Engineer: The target is the phage gp6-like head-tail connector protein from Paraferrimonas haliotis: MITIRALQPRLNDLSNAGMQKLMINLETVKKQVHIEDDDTEHDVLLGVYISAAKKHVADYLNRTVYWPEDIKPEESLRPEHWMDANEPCELAGLLVIAHWFANRESVVVGTITSEVPQGFKALLNPYRIINV

The starting nanobody, numbered sequentially, is our first reference: QVQLVESGGGLVQAGGSLRLSCAASGRGFSNYTIGWFRQAPGKEREFVAAIILSIDKTYYADSVKGRFTISRDNAKNTVYLQMNSLKPEDTAVYYCAALGFGLDIDDPEEYDYWGQGTQVTVSS

A model of the two together, with the target as the first chain:
Amino acid sequence: MITIRALQPRLNDLSNAGMQKLMINLETVKKQVHIEDDDTEHDVLLGVYISAAKKHVADYLNRTVYWPEDIKPEESLRPEHWMDANEPCELAGLLVIAHWFANRESVVVGTITSEVPQGFKALLNPYRIINV
Amino acid sequence: QVQLVESGGGLVQAGGSLRLSCAASGRGFSNYTIGWFRQAPGKEREFVAAIILSIDKTYYADSVKGRFTISRDNAKNTVYLQMNSLKPEDTAVYYCAALGFGLDIDDPEEYDYWGQGTQVTVSS
């Protein structure tokens, strides 16, 4: 009996064994925007978009969102209303990255627009915290 | 906001090795580009290497390719610069820096946060 969950990643769920799985990673983003893995022309831009998308998701939710690669402090030290990133966070992030990439001639790095694609809010609204 | 602290500098003979560390504190470490820059007396700050943490991609100045390696340890919020085959012309104060947004990862003026620097001296 192999004790995979205690010692190693599961084979099917972690086909890139030995590498930390990033929920929004460059490989997934390239598939979303229809770029081949070996096309590196946009890597720096996509890296910026990944970071911006994570921030945009968290800002919309009004929460601290911990992605799989983040180091979480002990629970007693975490901000109020923290959450782990979930599939809606990933999908919303991918949607906005695809939107920015499609409009990249009109998007200025550092002044990324607040306009978001259809579905971004619908995916995130169930998890949103409204300030009082 | 992120605070950066360099360590690992020192005196080493030509051909030797050193490992610099850049420890980050603060939230959102994985969303930065971390760059290493160096400055010799009387010279401008020079790009050495960078890692875009969101995609784990590394970039190097031509003068250090093949000799220096930038890497990360996510468990410690730390970026390393392994410097091998050191030469006297590598002598400088080495700084780590963090860039939140920007495409010019080799431009020191684009970086928002800076460490205090660590001295590396390579004797002949």

Analyst: All structures and binding outcomes here are computed predictions, not laboratory measurements.

Engineer: In the binder's CDR1, S30 hydrogen-bonds to target D70. Does S30->A reduce binding?

Analyst: Yes, predicted binding falls sharply, and no reliable complex emerges. Alanine lacks the hydroxyl, so that bond probably matters.

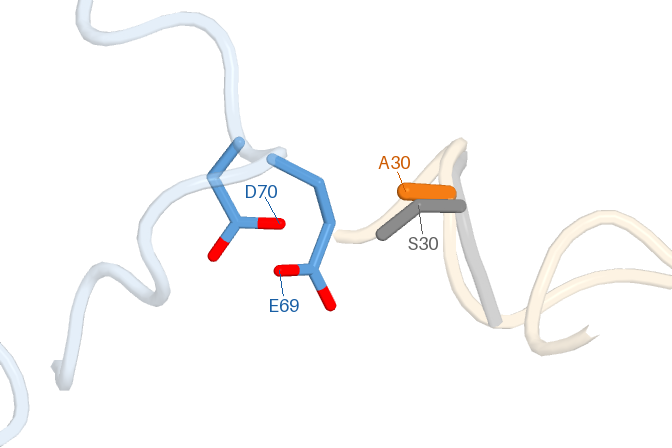
S30->A near target E69 and D70, with the old side chain gray, the new one orange and target residues blue. Dashes in these pictures mark polar contacts in a single prediction; the text follows the consensus of the predictions, so the two can differ.

Engineer: Does S30->Y, putting a ring where serine meets target D70, undermine what the reference does well?

Analyst: Yes, severely, in the prediction, and the binder's placement becomes uncertain. Tyrosine has a hydroxyl, but presumably holds it too far out.

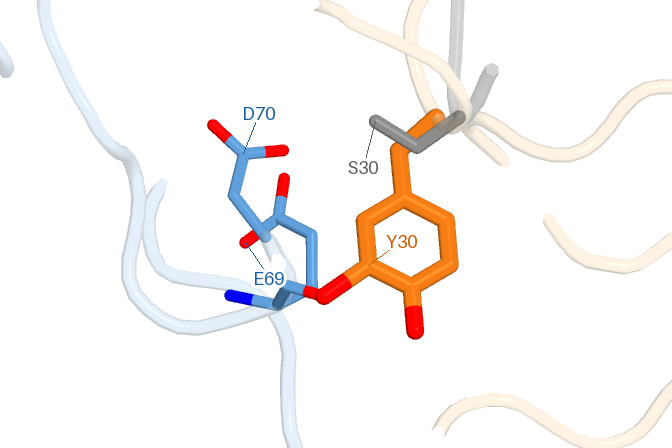
S30->Y near target E69 and D70.

Engineer: CDR3's L103 rests against target V44, L45, V48 and V109. Hypothetically, would L103->I make binding worse or better?

Analyst: Much worse, with no dependable docking predicted. Both residues are hydrophobic, but isoleucine branches nearer the backbone, which may spoil the fit.

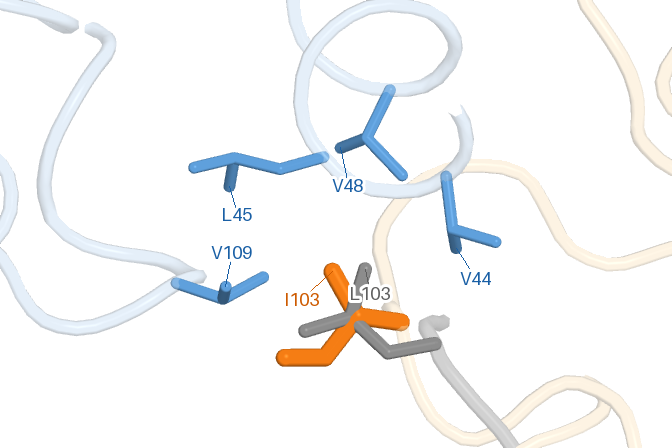
L103->I with target V44, L45, V48 and V109.

Engineer: CDR1's R27 hydrogen-bonds to target T64. Does R27->T reduce binding?

Analyst: No, predicted binding holds. Threonine makes no lasting contact, so the bond looks dispensable. Without a gain, the reference keeps R27.

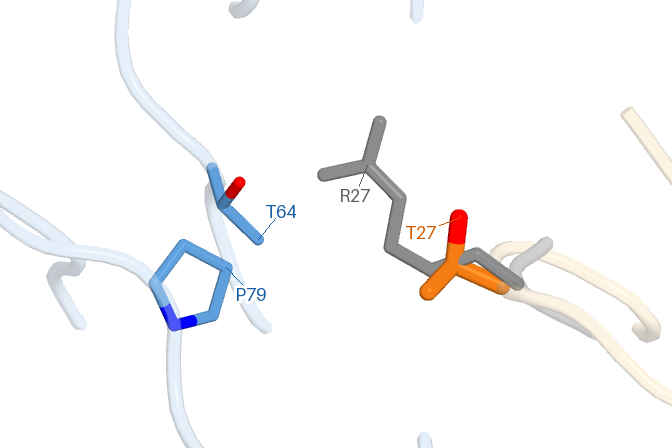
R27->T near target T64 and P79.

Engineer: CDR2's K57 forms a salt bridge with target D43. Does K57->Y undermine the reference?

Analyst: Yes, predicted binding is far weaker, with no settled arrangement. A neutral ring cannot pair charges with aspartate, a likely cause.

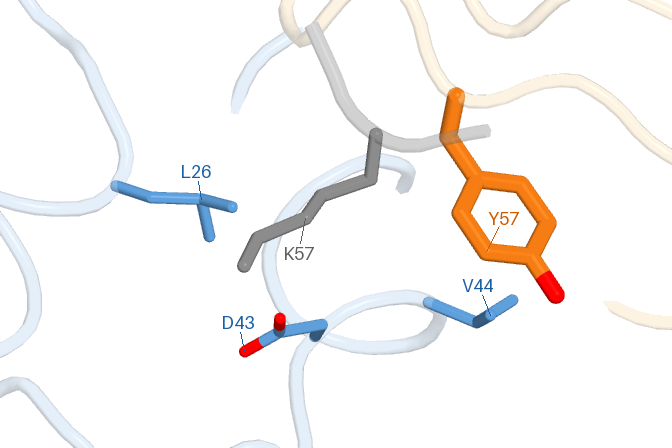
K57->Y with target L26, D43 and V44.

Engineer: Back at the leucine against target V44, L45, V48 and V109, would L103->Y be worse or better?

Analyst: Far worse, and the modelled complex is unreliable. Together with isoleucine, this suggests the patch needs leucine's particular shape.

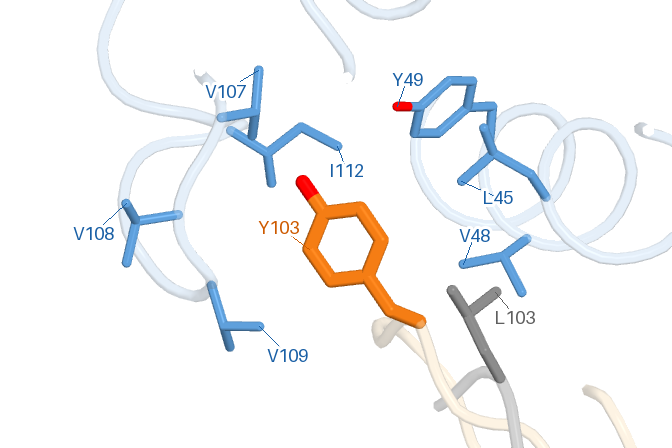
L103->Y with target residues including L45, V48 and V109.

Engineer: CDR2's L53 has no consistent target contact. Does L53->I reduce binding?

Analyst: Yes, greatly, by prediction, leaving the binding mode unresolved. Contacts don't explain this; perhaps leucine supports the loop's shape.

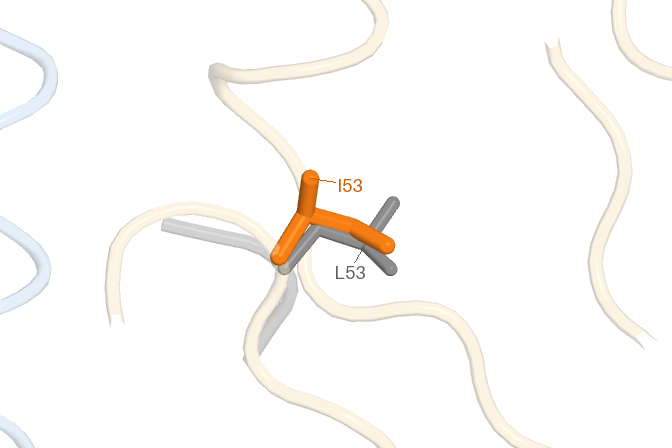
L53->I, with no target residue close enough to draw.

Engineer: CDR3's G102 only grazes target V48 and V109. Does G102->I undermine the reference?

Analyst: Yes, predicted binding drops steeply, and no trustworthy complex forms. A side chain branching so near the backbone may crowd the target or strain the loop.

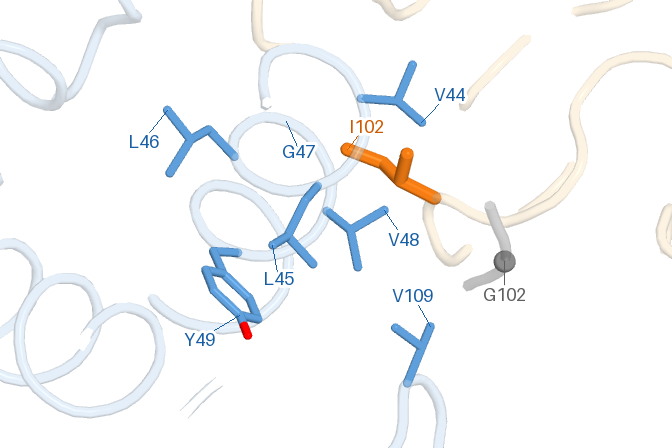
G102->I laid onto the reference's pose, near target residues including V44, V48 and V109.

Engineer: CDR2's I55 nestles against target L26, D43 and G47. Would I55->Y be worse or better?

Analyst: Much worse in the prediction, with no clear placement. Isoleucine lies close to the target helix at G47, where a ring probably lacks room.

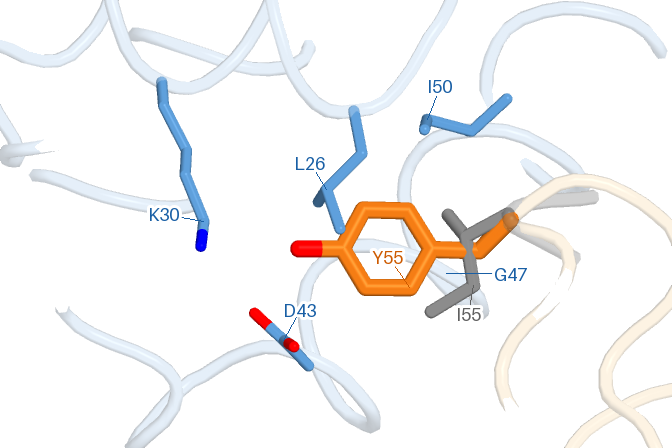
I55->Y laid onto the reference's pose, near target residues including L26, D43 and G47.

Engineer: CDR3's F101 leans on target A52. Does F101->L reduce binding?

Analyst: No, it increases predicted binding, and this variant becomes the reference. Leucine keeps the A52 contact, and a smaller, more flexible hydrophobe may sit more easily against the helix.

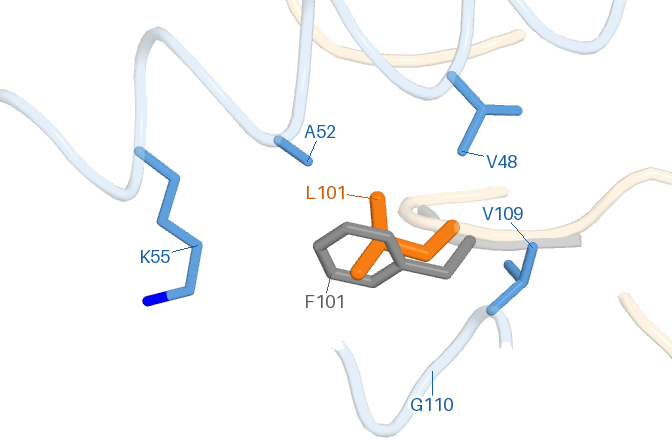
F101->L with target residues including V48, A52 and K55.

Engineer: CDR2's S54 hydrogen-bonds to the backbone of target G47 and touches I50. Does S54->M undermine the new reference?

Analyst: Yes, predicted binding is weaker. Methionine touches target I50 and K54 but gives up the hydrogen bond. Binder S30 also loses its bond to target D70, and binder N31 its packing against target S51. The longer side chain may nudge CDR1 out of position.

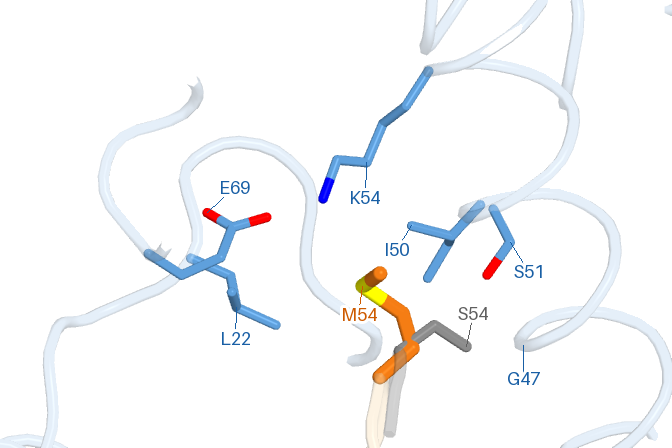
S54->M with target residues including G47, I50 and K54.

Engineer: Returning to the serine bonded to target D70, would S30->R be worse or better?

Analyst: Far worse, with no convincing complex predicted. Arginine could in principle pair with aspartate, but all three replacements suggest this spot prefers something both small and polar.

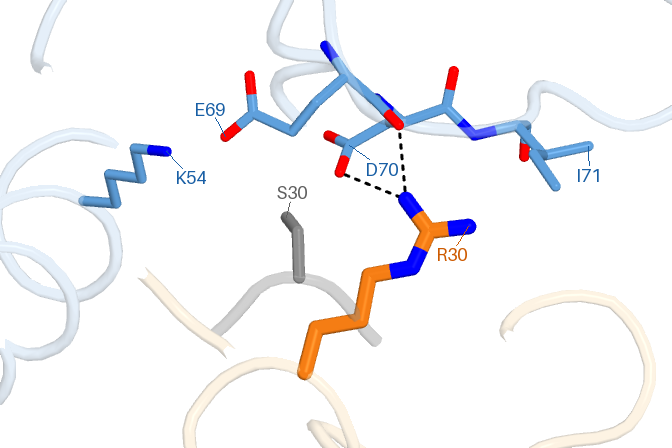
S30->R near target K54, E69, D70 and I71.

Engineer: CDR3's D104 makes no regular contact with the target. Does D104->E reduce binding?

Analyst: No, predicted binding is about the same. Glutamate keeps the charge and also stays clear of the target. The reference retains D104.

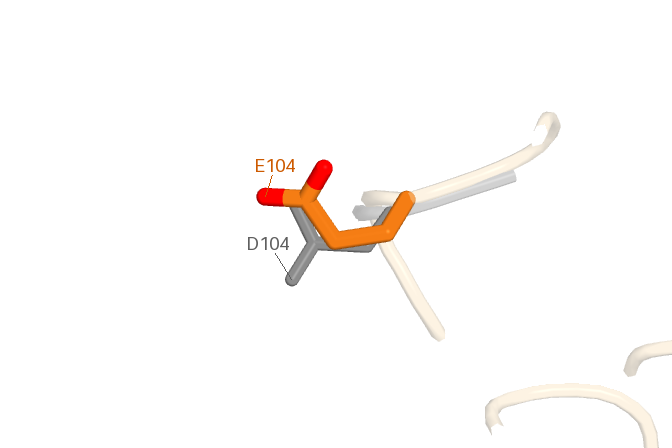
D104->E, with no target residue close enough to draw.

Engineer: In this reference, binder K57 touches target L26 as well as pairing with D43. Does K57->E undermine that?

Analyst: Yes, predicted binding suffers badly, and the docking is uncertain. Glutamate would likely repel D43. Like tyrosine, it removes a positive charge that seems to suit this spot.

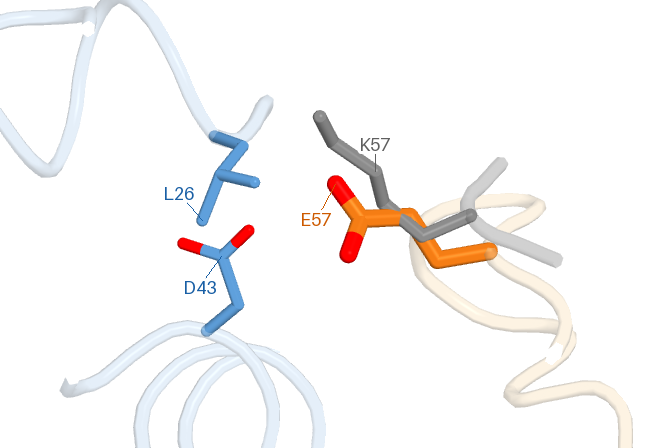
K57->E near target L26 and D43.

Engineer: At the glycine skimming target V48 and V109, would G102->R be worse or better?

Analyst: Better, as predicted, so it joins L101 in the reference. Arginine still only brushes those residues, so contacts don't explain the gain. Its unbranched stem may fit where isoleucine's does not, although isoleucine was tried beside F101.

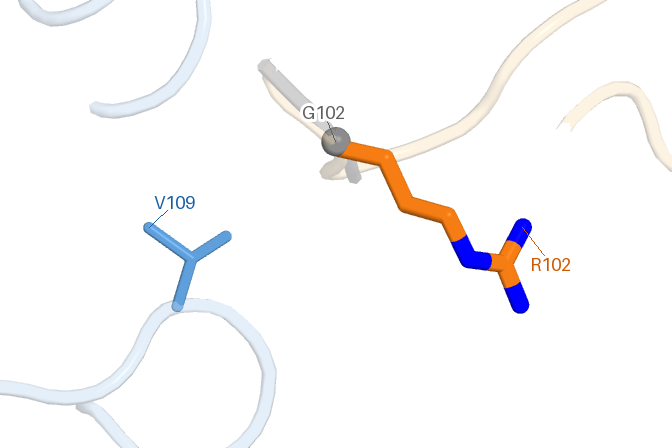
G102->R near target V109.

Engineer: CDR3's G100 has no stable target contact. Does G100->Y reduce binding?

Analyst: No, it increases predicted binding and is carried forward. Tyrosine lies against target K55, where a ring can plausibly cover lysine's long hydrocarbon stem. That apparently outweighs two lost contacts: binder L101 with target V48, and binder L103 with target V109.

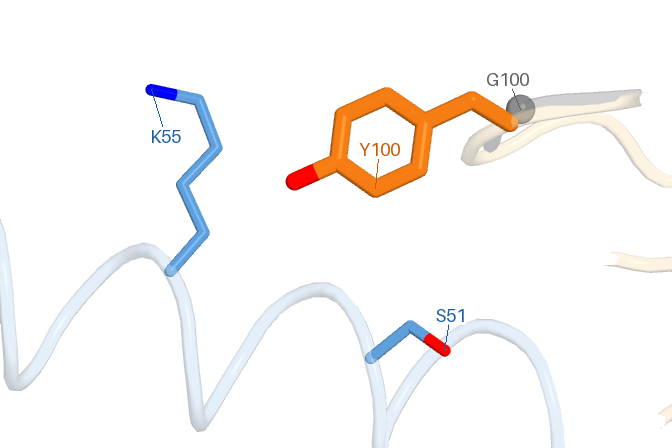
G100->Y with target S51 and K55.

Engineer: Which design comes out best overall?

Analyst: The one combining F101->L, G102->R and G100->Y, all in CDR3. It is predicted to bind far better than the start, with a confidently modelled interface: QVQLVESGGGLVQAGGSLRLSCAASGRGFSNYTIGWFRQAPGKEREFVAAIILSIDKTYYADSVKGRFTISRDNAKNTVYLQMNSLKPEDTAVYYCAALYLRLDIDDPEEYDYWGQGTQVTVSS

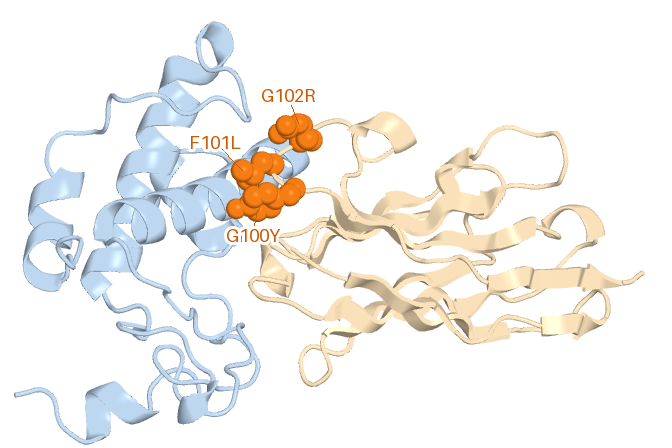
The final complex, with the target pale blue, the binder pale orange and side chains that differ from the start as orange spheres.

Engineer: So what does this target want from a binder?

Analyst: The predictions favor shape-matched packing along the target helix from D43 to K55. In CDR3, that means leucine at 103 against target V44, L45 and V48, a compact hydrophobe at 101 against S51 and A52, and tyrosine at 100 against K55. Arginine suits binder position 102, for unclear reasons.

In CDR2, they favor I52 and Y59 against target V44, I55 against L26, D43 and G47, and a small hydrogen-bond donor at 54 for G47's backbone. CDR1's N31 bonds to target S51 and K54. Binder S30 and K57 are worth keeping, though in the final model they simply touch target E69 and L26 respectively, so their earlier polar bonds may not be the whole explanation.

Binder positions 27 and 104 tolerate the substitutions tried. The predictions argue against tyrosine at 30, 55, 57 or 103, methionine at 54, a negative charge at 57, and isoleucine at 53, 102 or 103, even where the swap looks conservative.